Side-chain substitutions in a nanobody against an RND transporter

The target is an RND transporter from Hyphomicrobiales, possibly a single domain of it: MTHNKFAAATLAFALLSSSAVLAQDAMVKGEVKKVDEAAKKITLKHDPIKSLGMDEGMTMVFRVQDPAMLKQVKAGDKVQFTAERGSDGIAITKIEKSK

The starting binder is a nanobody, numbered sequentially like the target and not by an antibody scheme: QVQLVETGGGLVQPGGSLRLSCTASGFNFRNHMINWVRQAPGKGLEWLSGIIAFFGIIYYADSVKGRFTISRDNAKNTLYLQMNSLQPDDTAVYFCAKADIVYPDGRGPLGALDYWGQGTQVTVSS

The predicted pose of the binder on its target:
């Protein structure tokens, strides 16, 4: 039994559990500048978004995947969020108020 | 402080070519959409082209598509507009401009351009 696939799989399972925790989406901090429910868009002044190659903070207009997200926030709120590049541009995939 | 300075304008004969430069400072050039806009004598502003580098997005107005090419050099914070096949109707003051707000789905409205250069005159006449 020179193949340690099962031992490596056991370590990989434990590492995958730790990696799943480490691979948790990095939430980006921001401030809501404007909410446009009709256009399904939100304007955020936000910290860098390294997963999208944005090395500096900026103020940007985002689409939202789920319009219901826009009912949870208003201009002036401090938030944390995730965003992804898709075929239709960049969209907010999760957003929540920060303490 | 945001600053945009256009150079490279001048007099050119019909059919000729000219390359404009826009040197930028006071912001992270590669993260913002920078635009070329022109104003012909007695006319309103006409958006021509824009580029956001890290999105890889380039836009052209139909009136200049195929004749004008936007490009940039991030190391020099410089935007270029190569203009070919110039005609008298291309006579205008040419500006570079940017907004504070980034519109990754498109260029945004002309009214959202917050910073403008002083412009450079291009005159196409024989």
């Amino acid at each position: 039994m020179t193949h340690n696939k099962f031992a490596a799989a056991t370590l990989a399972f434990a590492l995958l559990s730790s990696s799943a925790v480490l691979a948790q989406d990095a939430m980006v901090k921001g401030e809501v500048k404007k909410v446009d429910e009709a256009a399904k868009k939100i304007t955020l002044k936000h910290d860098p978004i390294k997963s999208l190659g944005m090395d500096e903070g900026m103020t940007m207009v985002f689409r939202v995947q789920d319009p219901a997200m826009l009912k949870q926030v208003k201009a002036g709120d401090k938030v944390q969020f995730t965003a992804e590049r898709g075929s239709d541009g960049i969209a907010i995939t999760k957003i929540e108020k920060s303490k | 402080q945001v600053q945009l300075v256009e150079t490279g304008g001048g007099l050119v004969q019909p059919g000729g070519s000219l390359r404009l430069s826009c040197t930028a400072s006071g912001f992270n050039f590669r993260n913002h959409m920078i635009n070329w806009v022109r104003q012909a004598p007695g006319k309103g502003l006409e958006w021509l082209s824009g580029i956001i580098a890290f999105f890889g997005i380039i836009y052209y107005a139909d009136s200049v598509k195929g004749r004008f090419t936007i490009s940039r050099d991030n190391a020099k914070n410089t935007l270029y507009l190569q203009m070919n096949s110039l005609q008298p109707d291309d006579t205008a003051v040419y500006f570079c401009a940017k907004a504070d707000i980034v519109y990754p789905d498109g260029r945004g409205p002309l009214g959202a351009l917050d910073y403008w250069g002083q412009g450079t005159q291009v005159t196409v006449s024989s």

All structures and outcomes here come from comparing computed interfaces, and none is measured.

The I101K variant is predicted to bind the target less avidly than the starting design, which serves as the running best. Neither version of this CDR3 position gives a reliable pose, so contacts cannot explain the difference.

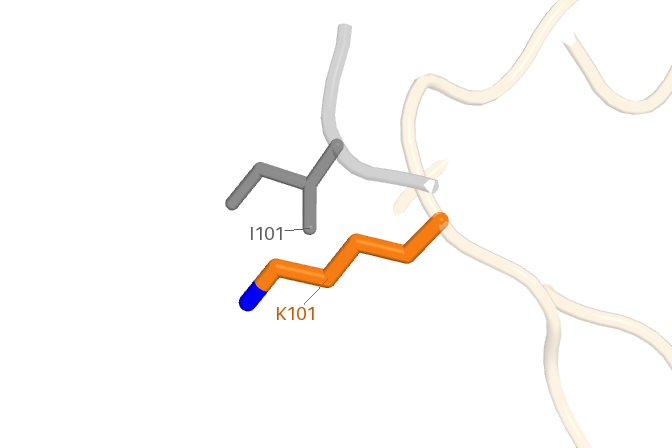
I101K, with no target residue near enough to draw; close-ups show old side chains in gray, new ones in orange and target residues in blue. These views use one predicted model apiece and draw its polar contacts as dashes; only those that persist from model to model count as bonds in the text.

Computed against the running best, I101L is negative for binding. Leucine keeps the size and hydrophobicity of isoleucine but branches farther from the backbone. Shape may therefore matter, although both poses are too uncertain to show how.

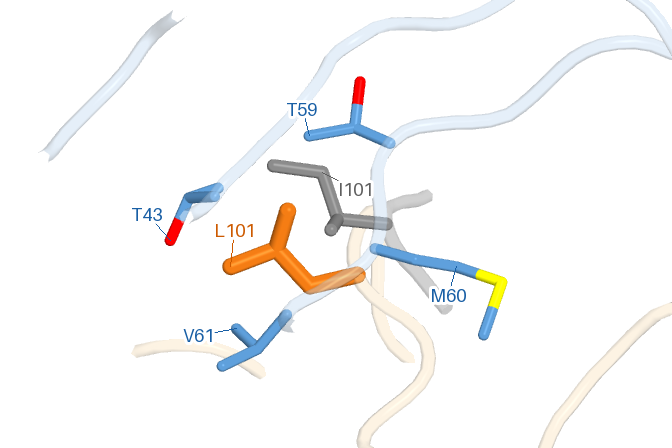
I101L with target T43, T59, M60 and V61.

Mutant H32Y shows enhanced predicted binding and becomes the running best. The binder now adopts a defined pose, in which Y32 of CDR1 grazes target E56 and M58. Such light contact hardly explains the gain, and the larger ring may instead help position the loop.

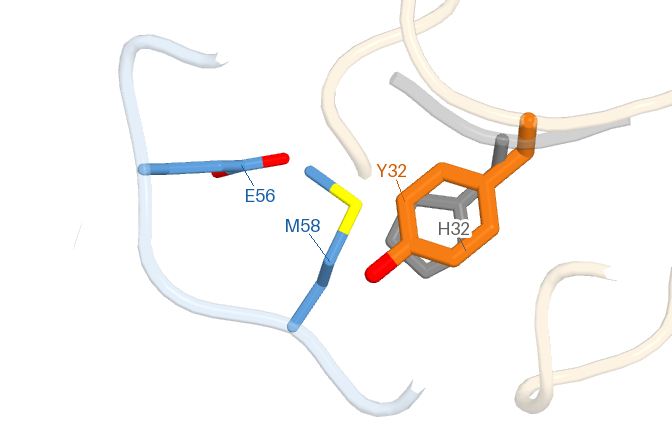
H32Y with target E56 and M58.

If N31F and Y32H are introduced together, binding is expected to stay about the same, and neither is kept. In CDR1, N31 hydrogen-bonds to target D55 and E56 and rests against E56 and M58. F31 gives up those bonds but lies against target M54, E56 and M58, while binder F54 gains contact with target G53. H32 makes no lasting contact. Since Y32H undoes the earlier gain, the packing of phenylalanine plausibly compensates.

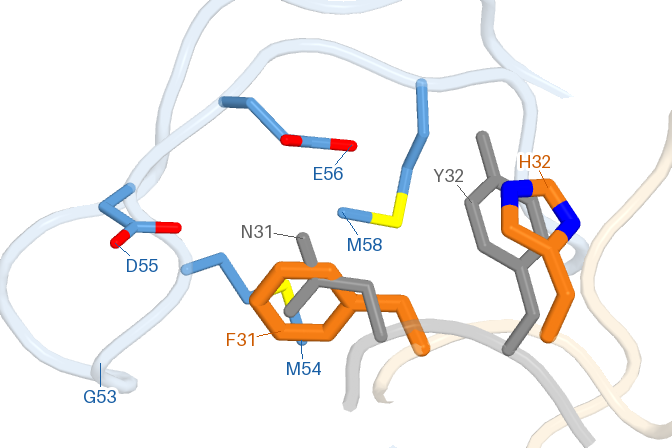
N31F and Y32H with target G53, M54, D55, E56 and M58.

The N28Q variant is expected to bind less avidly than the running best. N28 in CDR1 hydrogen-bonds to target D55 and sits against E56, whereas the mutant cannot be placed reliably. Glutamine offers the same amide, so its extra methylene may be a poor fit beside this target loop.

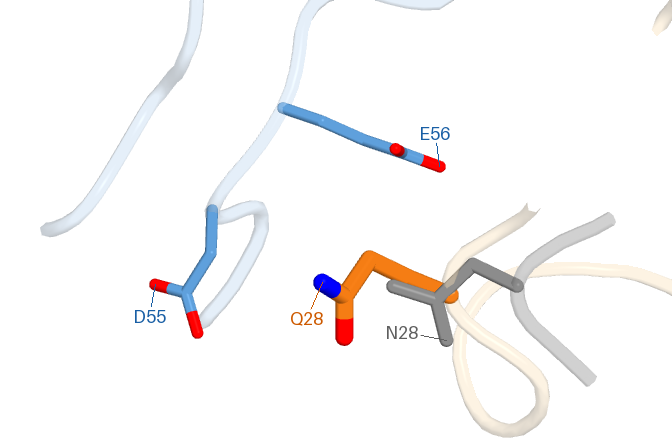
N28Q with target D55 and E56.

The computed outcome for D100S is positive for binding, and it joins H32Y in the running best. At this CDR3 position, aspartate and serine both merely brush target T59, so contacts do not explain the result. Removing a negative charge might help near the target's acidic loop, or might alter the shape of CDR3.

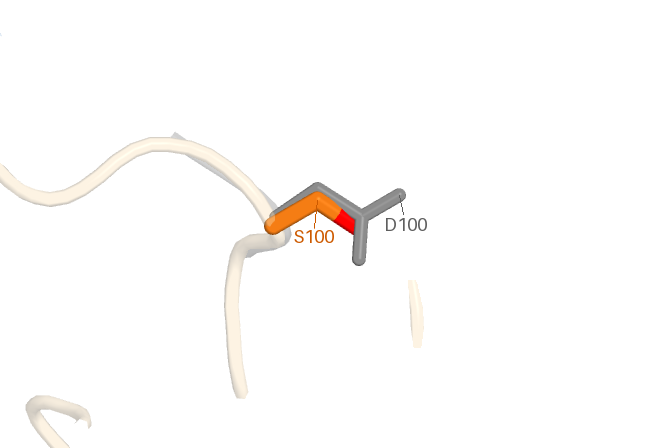
D100S, with no target residue near enough to draw.

Mutant F54A shows greatly diminished predicted binding. F54 in CDR2 covers target G53, M54 and M58 and makes a backbone hydrogen bond to R85, while alanine retains only a glancing contact with R85. A methyl group is probably too small to cover this methionine-rich patch.

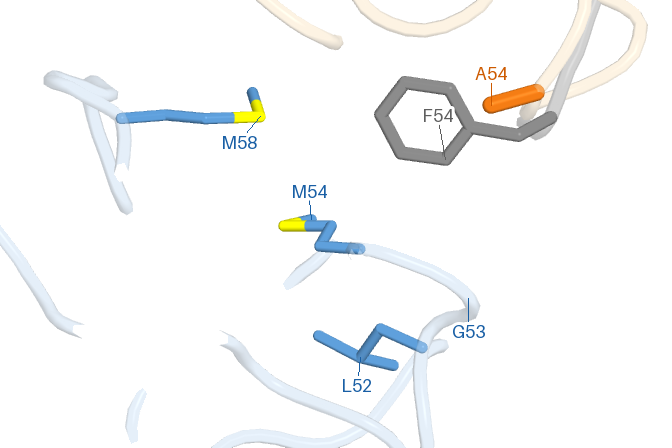
F54A with target L52, G53, M54 and M58.

If F55L is introduced, binding is predicted to weaken. The ring of F55, also in CDR2, leans on target strand residues R85 and I90, which leucine scarcely reaches. Hydrophobicity alone seems insufficient here without the length and flat face of the ring.

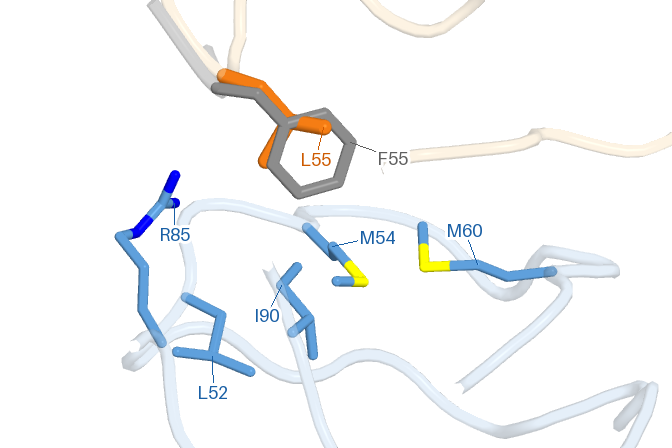
F55L with target L52, M54, M60, R85 and I90.

The R30K variant is predicted to bind about as well as the running best, which keeps its arginine. Both side chains form a salt bridge from CDR1 to target D55, suggesting that either kind of positive group can serve.

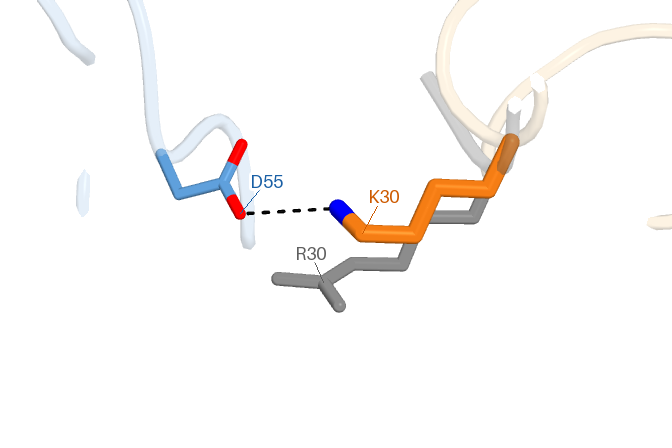
R30K with target D55.

Computed against the running best, N31G is strongly negative for binding. Glycine loses the hydrogen bonds to target D55 and E56 and most of the contact with M58. Phenylalanine also lacks those bonds yet is tolerated alongside Y32H, so the likely problem is having no side chain to engage this surface, perhaps compounded by a more flexible backbone.

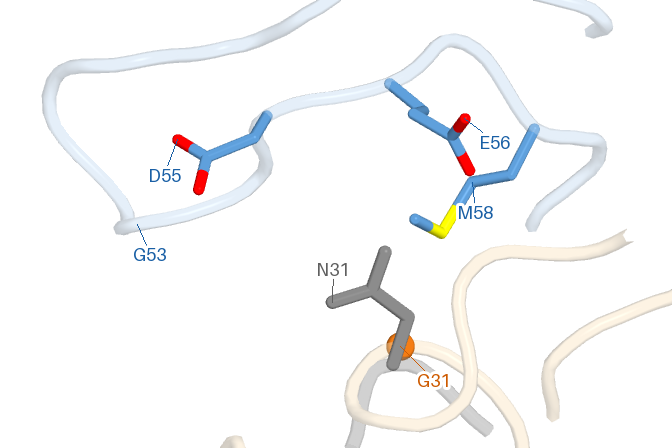
N31G with target G53, D55, E56 and M58.

Mutant N28D shows sharply diminished binding in the prediction. In the current running best, N28 only skims target D55 and E56, yet with aspartate there is no dependable pose. The two side chains are nearly identical in shape, which points to repulsion between the new charge and the target's acidic pair.

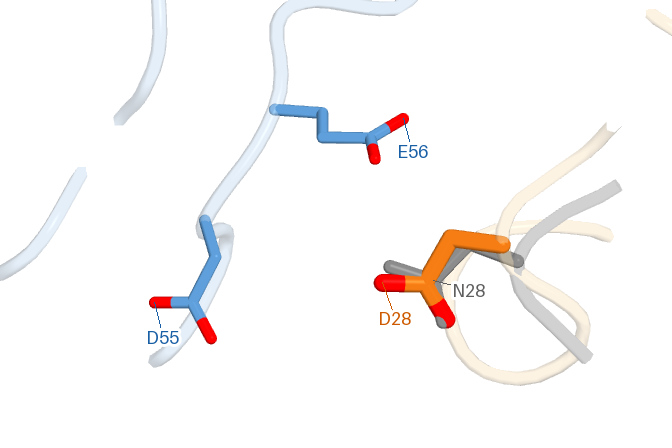
N28D with target D55 and E56.

If F54I is introduced, modelled binding stays about the same, and the running best is unchanged. Isoleucine makes only light contact with target G53, M54 and R85, losing the ring's closer packing and the backbone hydrogen bond. Set beside alanine, this suggests that hydrophobic bulk matters more here than aromaticity or that bond.

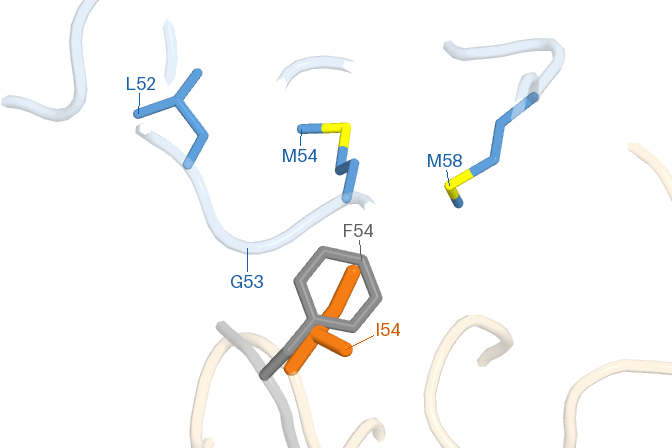
F54I with target L52, G53, M54 and M58.

The Y103I variant is expected to bind far less avidly than the running best. Y103 in CDR3 lies against V61 on a target strand, and the mutant has no well-defined pose. A short, branched side chain may be unable to replace the broad ring, either in covering the valine or in supporting the loop.

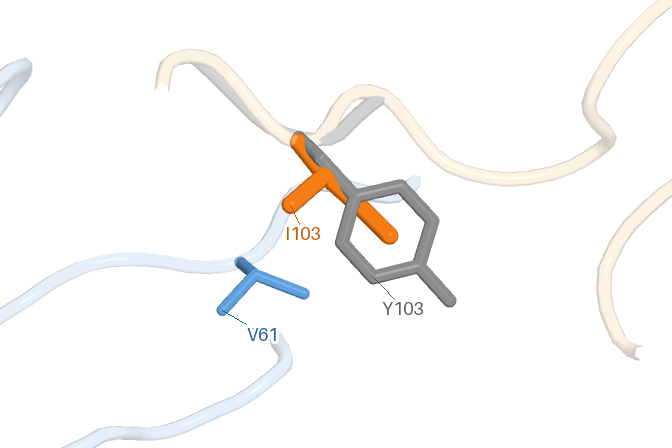
Y103I with target V61.

The computed outcome for I52L together with I101E is strongly negative for binding. I52 in CDR2 has no persistent target contact, I101 presses against target T59, and the double mutant cannot be placed with confidence. A carboxylate at a packing position is a reasonable suspect, given the other results at 101, but I52L could also disturb the binder, and the two effects cannot be separated.

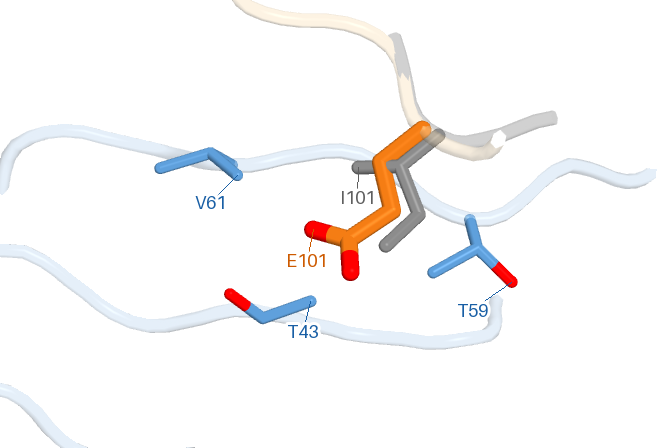
I101E with target T43, T59 and V61.

The mutant combining F54L and G108P shows enhanced predicted binding, and both substitutions enter the running best. L54 covers target G53, M54 and M58 as phenylalanine does, though without the backbone hydrogen bond to R85. Position 108 in CDR3 has no stable target contact before or after, but binder D105 gains packing against target R63. Proline may stiffen CDR3 in a useful shape, or leucine may fit better; neither can be credited alone.

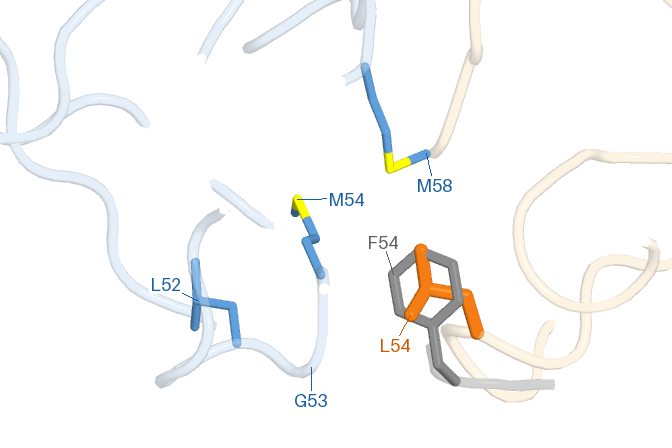
F54L with target L52, G53, M54 and M58.

If L54D and F55Y are introduced together, binding is expected to weaken greatly. In the running best, L54 meets target G53, M54 and M58, and F55 nestles against M54, M60 and I90. The mutant has no trustworthy pose. Burying a charge and a hydroxyl on this nonpolar surface is probably costly, though the share of each is unknown.

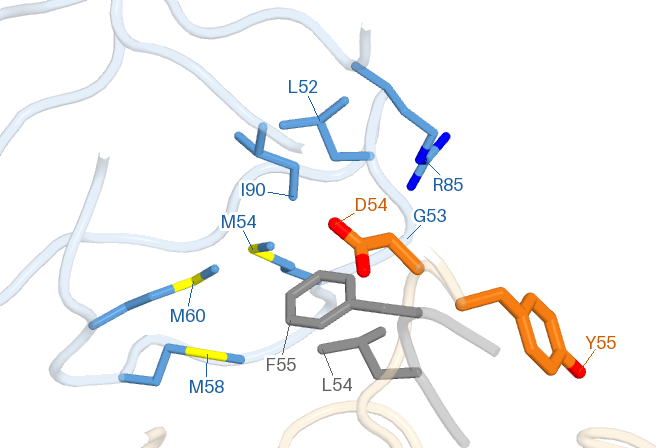
L54D and F55Y with target G53, M54, M58, M60, R85 and I90.

The D105H variant is predicted to bind more avidly than the running best, and replaces it. D105 in CDR3 lies against target R63 and forms a salt bridge with it. Histidine gives up the bridge but contacts target F62, R63, G89 and I90 and hydrogen-bonds to the I90 backbone. Binder P104 also gains contact with target V61 and I90. The broader fit appears to outweigh the lost ion pair, which is often worth little when exposed to water.

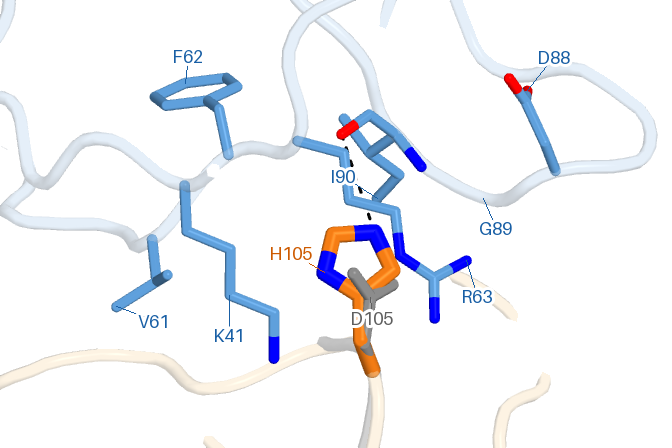
D105H with target V61, F62, R63, G89 and I90.

The overall best design carries H32Y, F54L, D100S, D105H and G108P, has a confidently modelled interface, and is predicted to bind far better than the start: QVQLVETGGGLVQPGGSLRLSCTASGFNFRNYMINWVRQAPGKGLEWLSGIIALFGIIYYADSVKGRFTISRDNAKNTLYLQMNSLQPDDTAVYFCAKASIVYPHGRPPLGALDYWGQGTQVTVSS

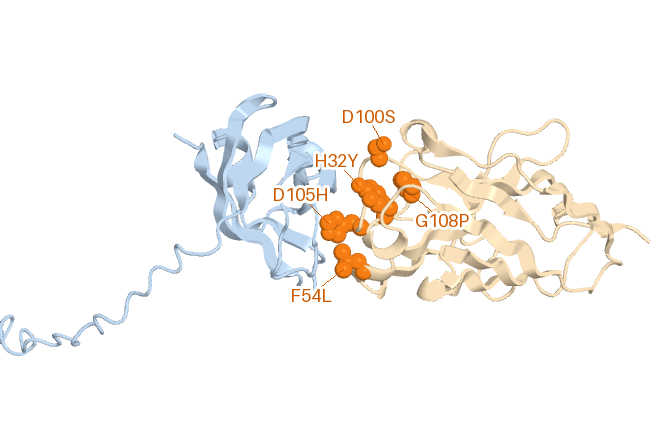
The whole final complex, with the target in pale blue, the binder in pale orange and side chains that differ from the start as orange spheres.

The predictions favor a binder that engages three parts of this target. At the acidic loop containing target D55 and E56, they favor arginine or lysine at binder position 30 and asparagine at 28, where both added length and negative charge fare worse. Position 31 needs a side chain that reaches the surface, with asparagine supplying hydrogen bonds and phenylalanine a possible alternative. Beside N31, tyrosine is preferred to histidine at 32.

On the nonpolar patch around target M54, M58, M60 and I90, the predictions favor a bulky hydrophobic residue at binder position 54 and phenylalanine at 55. Alanine at 54, leucine at 55 and the more polar aspartate and tyrosine pair are best avoided.

Along the target strand from T59 to R63, the favored CDR3 pairs its backbone at V102 with target T59 and V61, although no mutant tests that position. It places isoleucine at 101 against target T43 and T59, tyrosine at 103 and proline at 104 against V61, and histidine at 105 beside F62, R63 and I90. Leucine or a charged residue at 101 is disfavored, as is isoleucine at 103. Serine at 100 and proline at 108, the latter tested only with F54L, complete the favored loop while making little or no contact with the target.